The starting design is a 68-residue, three-helix minibinder that rests its first two helices against ribonuclease H from Tissierellia. Structures and outcomes alike are computed rather than measured, so every verdict on binding is a prediction.

Target: MDKIIIYTDGACSGNQNENNKGGYGAVLIYKEHKKEIYGGEKNTTNNRMELKGCIEALKLLKRNDIPVEVYTDSAYLCNCMNQKWYEKWRKNGWKNSKKKPVENRDLWIELIKLVESFDSIKFIKVKGHSGIELNELADSLANKGIEELE

Starting design: DPEDEMAELIQEIERLFRQYRGSGDPELARAAREFQRIIESDSSTEEKVRQLRELLKRLKALAKRLSQ

Folding the sequences together gives this model.
């Protein structure tokens, strides 16, 4: 069965307490077609860029009836999506058990809305530095996003 | 709440891995393999949290040594 395959990655450079730069990258594949995207953001985190890369890739899809598989090395993203932690967060007004806003709430809300619009979507954890060319390309694109912020 | 704690543990563990990924340290590589094993296991969320707490403790000690 034909699928849309997406590899995403996020990156940050610099110290967390300084004006840092982050970037996201994604590679989208459907049949013989390949599309590469990237972008950058100042004053951000790795996890925000992991979410942003996924969001921006899904926003490019014009159809929701083709199975989608998203490959990422982010356990943060994969576990939330696969264990559906967001269902409890929505019920609790997007607060964690400590009654604080869930980290990255703004991006989670956007991502979940997109994910729920697709008939079939899976999130698959890849091992970091596993030699998978498409994961390495997504990492390179994320770094390109950082470099172009100048 | 074990799901919230698991989310927090994963975020902190992954931050440490990213901070020190260029070190080439073999203990960091072993910790990364253990992290993957815990995440992929069929264990309950509570058991995974217990294992992730132990892993984070080891990573913090490693990070202190690598920060020199």
């Amino acid at each position: 069965m034909d699928k849309i395959i997406i590899y995403t990655d996020g990156a940050c450079s610099g110290n967390q307490n300084e004006n840092n730069k982050g970037g996201y990258g994604a590679v989208l594949i459907y049949k013989e077609h390949k599309k590469e995207i990237y972008g950058g953001e100042k004053n951000t985190t790795n996890n925000r860029m992991e979410l942003k890369g996924c969001i921006e890739a899904l926003k490019l899809l014009k159809r929701n009836d083709i199975p989608v598989e998203v490959y990422t090395d982010s356990a943060y993203l994969c576990n939330c999506m696969n264990q559906k932690w967001y269902e409890k967060w929505r019920k609790n007004g997007w607060k964690n058990s400590k009654k604080k806003p869930v980290e990255n709430r703004d991006l989670w809300i956007e991502l979940i809305k997109l994910v729920e619009s697709f008939d079939s979507i899976k999130f698959i954890k890849v091992k970091g530095h596993s030699g998978i060319e498409l994961n390495e390309l997504a990492d390179s694109l994320a770094n390109k996003g950082i470099e172009e912020l100048e | 709440d074990p799901e919230d704690e698991m989310a927090e543990l994963i975020q902190e563990i992954e931050r440490l891995f990213r901070q020190y990924r260029g070190s080439g340290d073999p203990e960091l590589a072993r910790a990364a393999r253990e992290f993957q094993r815990i995440i992929e296991s069929d264990s309950s969320t509570e058991e995974k949290v217990r294992q992730l707490r132990e892993l984070l403790k080891r990573l913090k000690a490693l990070a202190k040594r690598l920060s020199q």

Binder E3, M6, A7, I10 and Q11 line helix 1 and cover a largely nonpolar patch around target A75, Y76 and W85. Binder D4 hydrogen-bonds to target W89 and S97, while binder R18 reaches target N46. From helix 2, F35, Q36 and I39 meet target A75, K125 and N79, respectively.

The first design combines E3→M, Q11→M and I39→T, and predicted target engagement is greatly improved. Binder M3 gives up a salt bridge to target K88 but lies against W85, K88 and W89. Binder M11 keeps target Y76 and adds E103, while the shorter T39 mostly withdraws from target N79. Flexible, nonpolar methionines plausibly suit this aromatic surface, though no mutation is tested alone. All three carry forward as the running best.

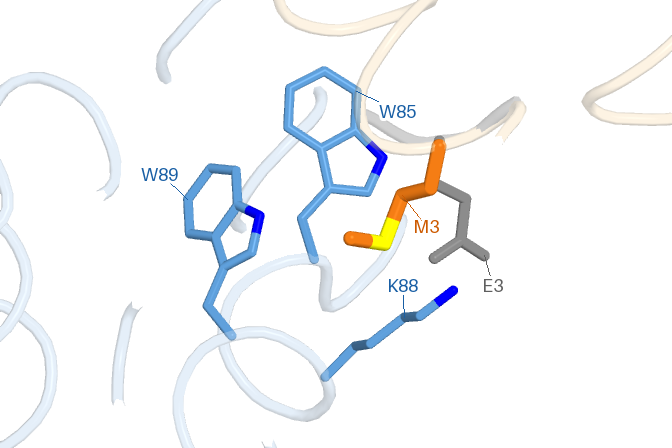
E3→M beside target W85, K88 and W89, with the old side chain gray, the new one orange and target residues blue. Throughout, dashed lines are the polar contacts of just the one model drawn; a bond that most other predictions lack is treated as absent in the text.

For R21→K with Q36→D, the computed verdict is stabilizing for binding. Binder Q36, which by now only grazes target K127, becomes an aspartate that forms a salt bridge with target K125. Position 21 has no lasting contact before or after, so the new charge pair is the likelier cause. Both mutations are kept.

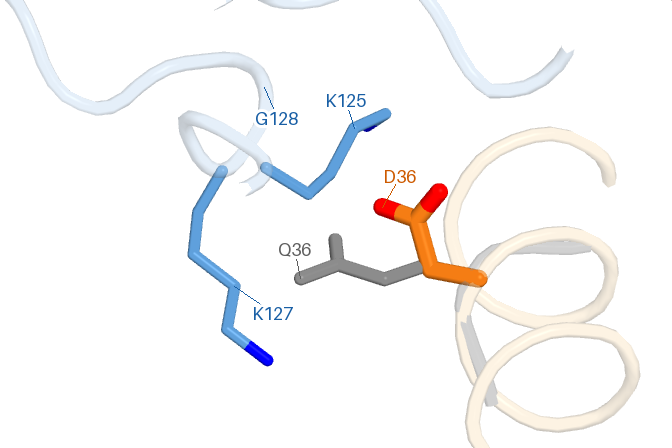
Q36→D with target K125, K127 and G128.

If A7→V, E14→H and R18→K are applied, binding is expected to go up. Binder V7 extends from target W85 to Y76 and W89. Binder H14 trades hydrogen bonds to the backbone of target A75 and Y76 for ones to N46 and E50. Binder K18 gains salt bridges to target D9, E50 and D73 and a hydrogen bond to the G10 backbone. Removing a negative charge near this acidic cluster and seating a lysine in it may both help. This becomes the running best.

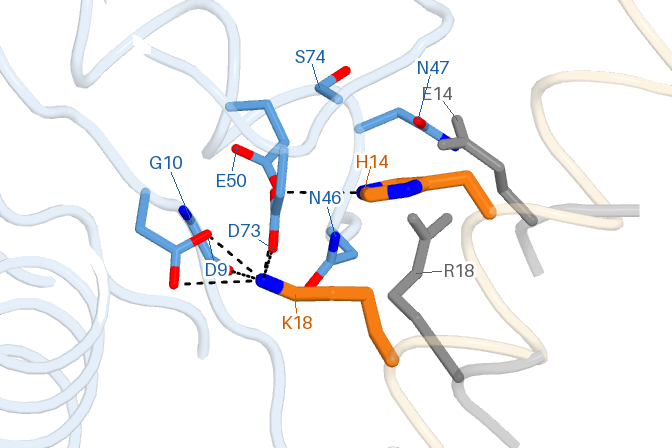
E14→H and R18→K among target D9, G10, N46, E50 and D73.

The combination M6→E, R15→Q and L59→A is predicted to be about neutral for binding. Binder E6 still rests on target W85, binder Q15 loosens the contact with target Q16, and position 59 on helix 3 stays out of the interface. None is kept.

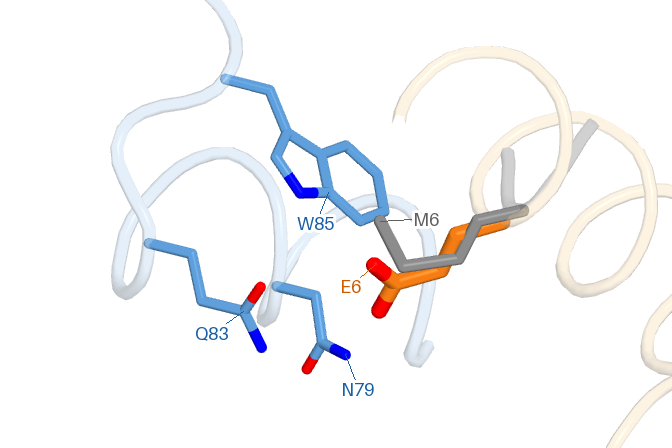
M6→E near target N79, Q83 and W85.

Together, R15→Y, K21→R and E40→G weaken predicted binding. In the running best, binder K21 pairs with target D73, and arginine extends this to D9 and D139. However, binder Y15 leaves target Q16, and G40 loses a salt bridge to target K127. Glycine may also loosen helix 2, but the causes cannot be separated. The set is dropped.

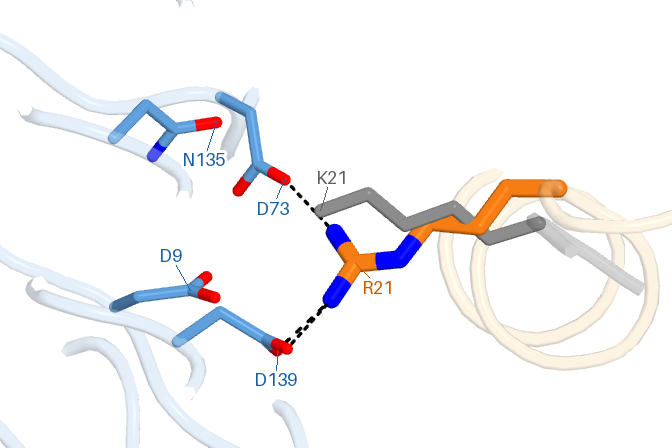
K21→R with target D9, D73, N135 and D139.

Next to the running best, the R15→Q, Q19→R, E54→A design is expected to bind about equally well. Binder Q15 only brushes target N46 and N47, and positions 19 and 54 hold no persistent contact. The bridge from binder K21 to target D73 disappears, suggesting that it is dispensable. The running best stands.

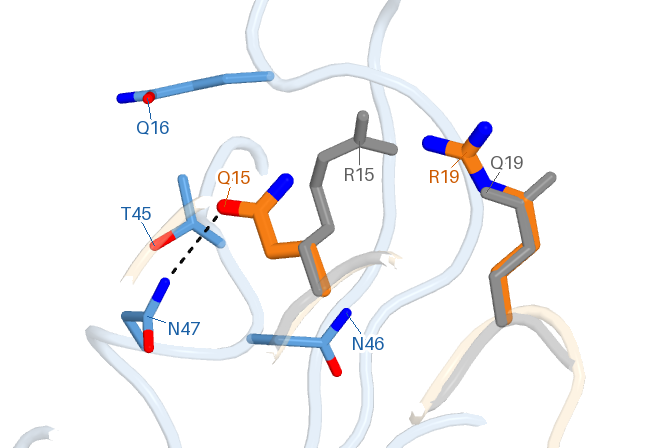
R15→Q and Q19→R with target Q16, T45, N46 and N47.

With D1→P, D4→S and K18→H, modeled engagement is sharply reduced. Binder H18 still reaches target G10 and N46 but loses the salt bridges to D9, E50 and D73, as might be expected of a shorter, mostly neutral side chain. Binder P1 also loses target K88, and S4 loses target N96, so the cost may be shared. None carries forward.

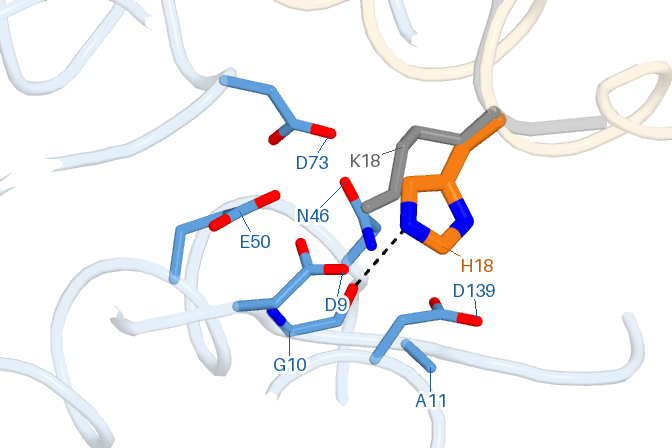
K18→H facing target D9, G10, N46, E50 and D73.

For H14→G, E40→T and S43→D, the predicted verdict is roughly neutral. Binder G14 gives up the histidine's hydrogen bonds and packing, T40 drops the bridge to target K127, and position 43 remains unengaged. The contacts do not explain why these losses cost so little, but neither binder H14 nor E40 appears essential. The running best is unchanged.

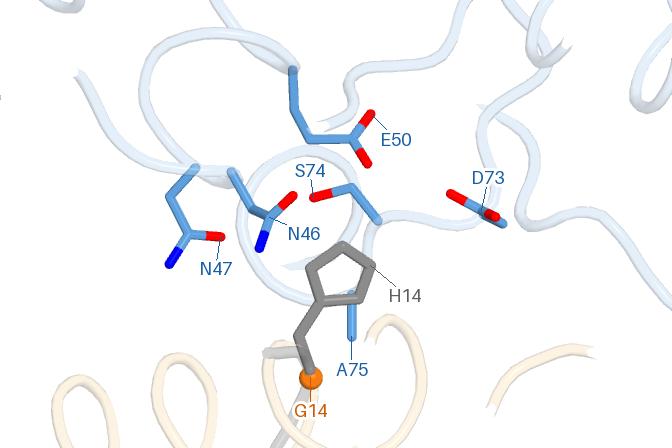
H14→G near target N46, E50, D73 and S74.

If Q19→R and A32→G are applied, computed binding stays about flat. Neither binder position holds on to the target before or after, which fits the result. Neither mutation is kept.

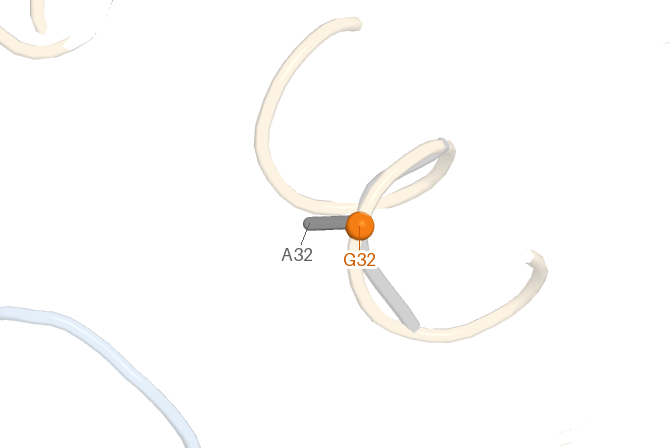
A32→G, with no target residue close enough to draw.

The set H14→R, K21→R and F35→Y is predicted to be strongly detrimental to binding. The binder cannot be placed reliably, so its new contacts are unknown. Arginine might crowd the site of binder H14 near target E50, and tyrosine adds a hydroxyl near target A75, but both explanations are conjecture. The design is set aside.

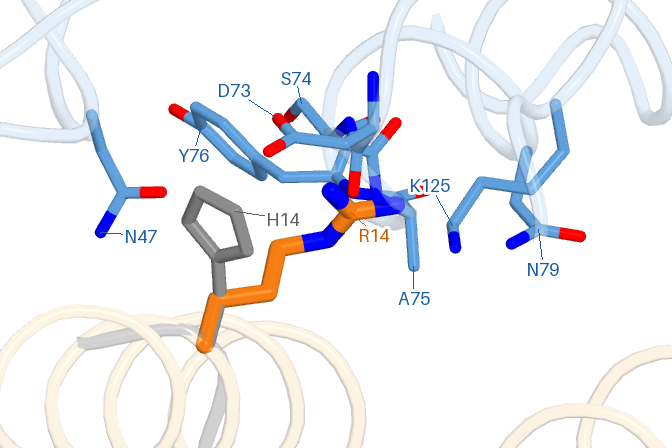
H14→R laid onto the earlier design's pose, near target N47, D73, S74, A75 and Y76.

Introducing M11→L, D36→N and E40→L greatly weakens predicted binding. Binder L11 preserves the methionine's contacts. Binder N36 reduces the salt bridge with target K125 to a hydrogen bond, and L40 lets go of target K127. Since an earlier design tolerates losing the position 40 bridge, suspicion falls on neutralizing D36, or both acids at once. None is kept.

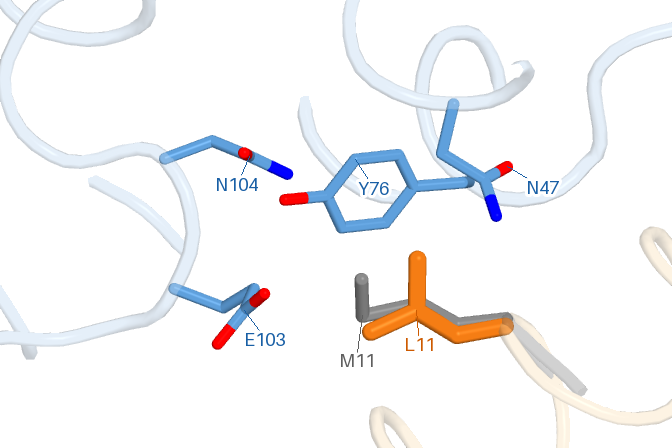
M11→L against target N47, Y76, E103 and N104.

Next to the running best, the M6→E, F35→Y design is modeled to bind worse. Binder E6 stays on target W85 and Y35 on target A75, so these contacts offer little explanation. M6→E also appears in a neutral design, which points tentatively to the tyrosine's hydroxyl in a nonpolar spot. Both are dropped.

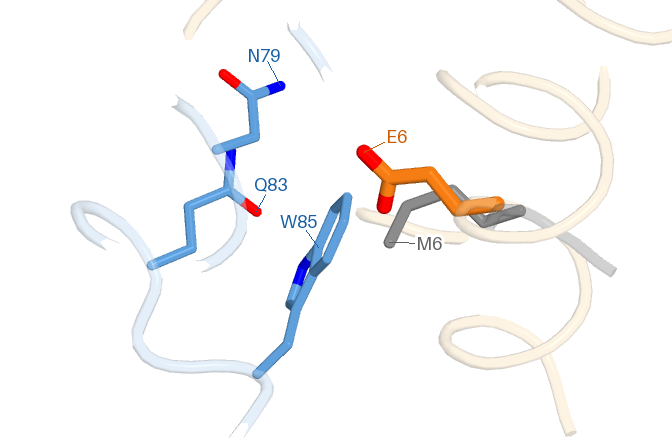
M6→E alongside target N79, Q83 and W85.

With I10→L, H14→R and K21→S, predicted engagement is much reduced. Binder L10 keeps its neighbors and adds target N79, while S21 releases target D73. Binder R14 forms salt bridges with target D9, E50 and D73, but binder K18 loses the latter two. The arginine seems to compete with the lysine for the same acids. The running best stays.

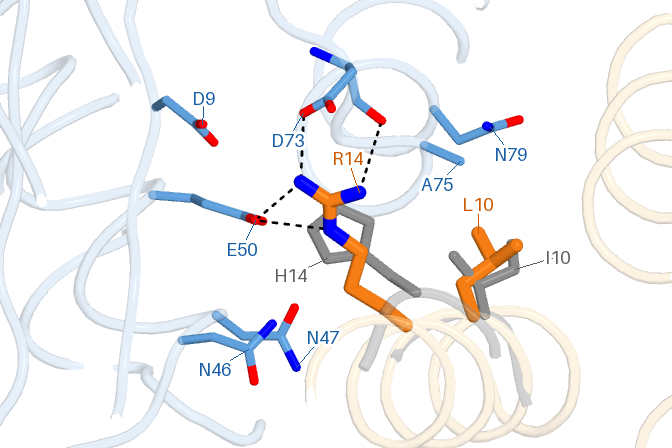
H14→R and I10→L with target D9, E50, D73, A75 and N79.

For D4→N, I10→M and R15→L, the computed verdict is strongly destabilizing for binding. Binder N4 gains a hydrogen bond to target W89 but loses those to S97. Binder M10 exchanges target Y76 for N79, and L15 lies against target Q16 and N46. Losing the grip on the S97 loop or the isoleucine's fit could account for the drop. None is retained.

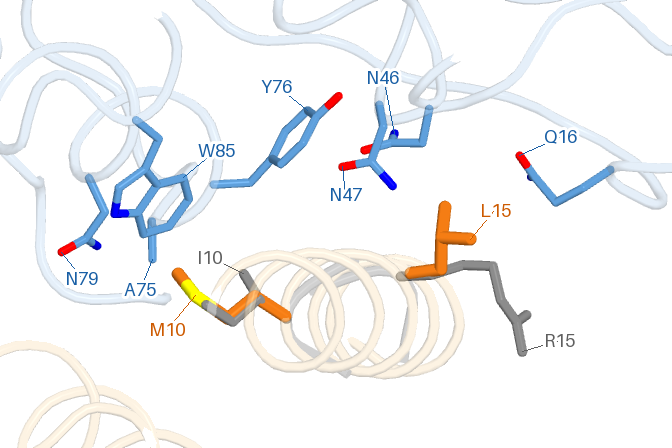
I10→M and R15→L with target Q16, N46, A75, Y76, N79 and W85.

If M6→W, V7→I and D36→F are applied, binding is expected to fall steeply. No dependable arrangement of the complex emerges. The larger side chains may overfill the space beside target W85, and phenylalanine cannot form a salt bridge with target K125. The set is discarded.

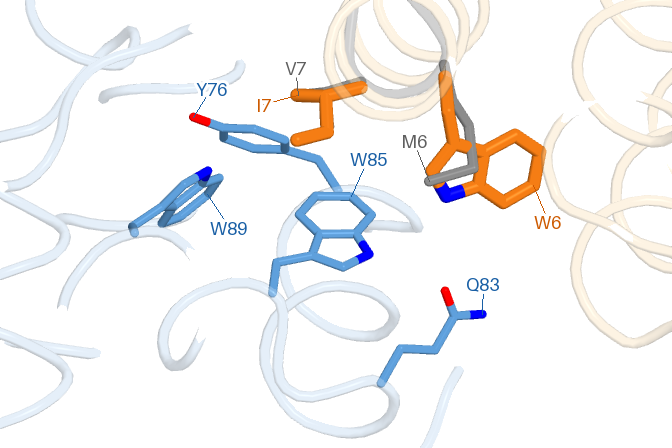
V7→I and M6→W near target Y76, Q83, W85 and W89.

Combining H14→F, K18→E and K48→N is predicted to be highly detrimental to binding. The binder's placement is again too uncertain to read contacts. Binder E18 would presumably be repelled by target D9, E50 and D73, and F14 would put a nonpolar ring beside them. Binder K48 only skims target Q83 to begin with. These are not kept.

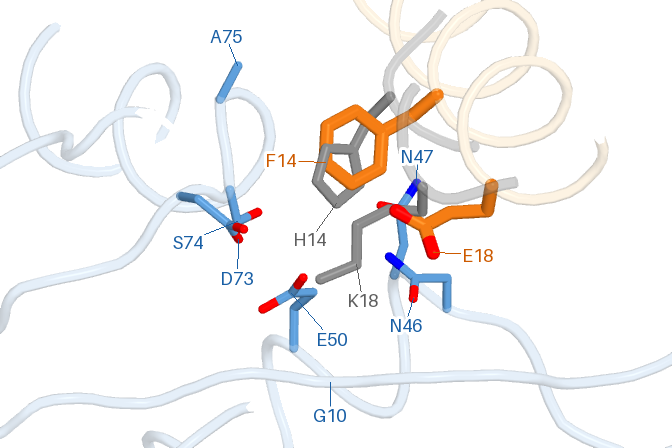
H14→F and K18→E with target G10, N46, E50 and D73.

The best design overall carries E3→M, A7→V, Q11→M, E14→H, R18→K, R21→K, Q36→D and I39→T. It is predicted to bind far better than the start, with a confidently modeled interface.

Final design: DPMDEMVELIMEIHRLFKQYKGSGDPELARAAREFDRITESDSSTEEKVRQLRELLKRLKALAKRLSQ

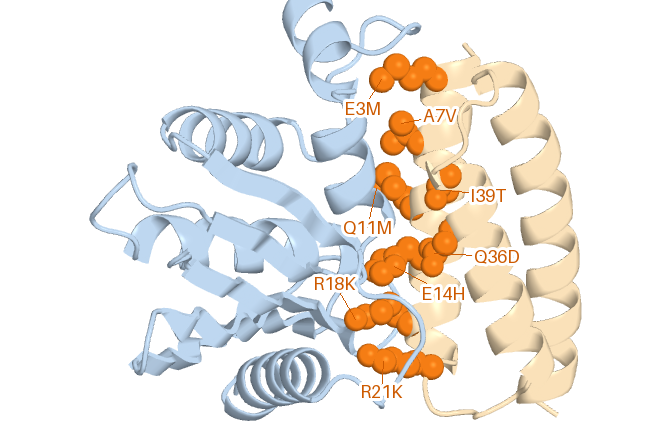
The final complex, with the target pale blue, the binder pale orange and side chains that differ from the start as orange spheres.

The predictions favor a binder that matches three regions of this target, although grouped mutations leave individual roles inferred. The aromatic patch of target Y76, W85 and W89 suits medium-sized nonpolar side chains, here binder M3, V7, I10 and M11, with binder D4 holding target S97 alongside. The acidic cluster of target D9, E50 and D73 favors a lysine at binder position 18, and target K125 favors an acid at position 36. Binder positions 15, 19, 32, 43, 54 and 59 look more forgiving, and position 14 accepts histidine or glycine. The predictions argue against histidine or glutamate at 18, a competing arginine at 14, an uncharged residue at 36 and, more tentatively, tyrosine at 35 or extra bulk at 6 and 7.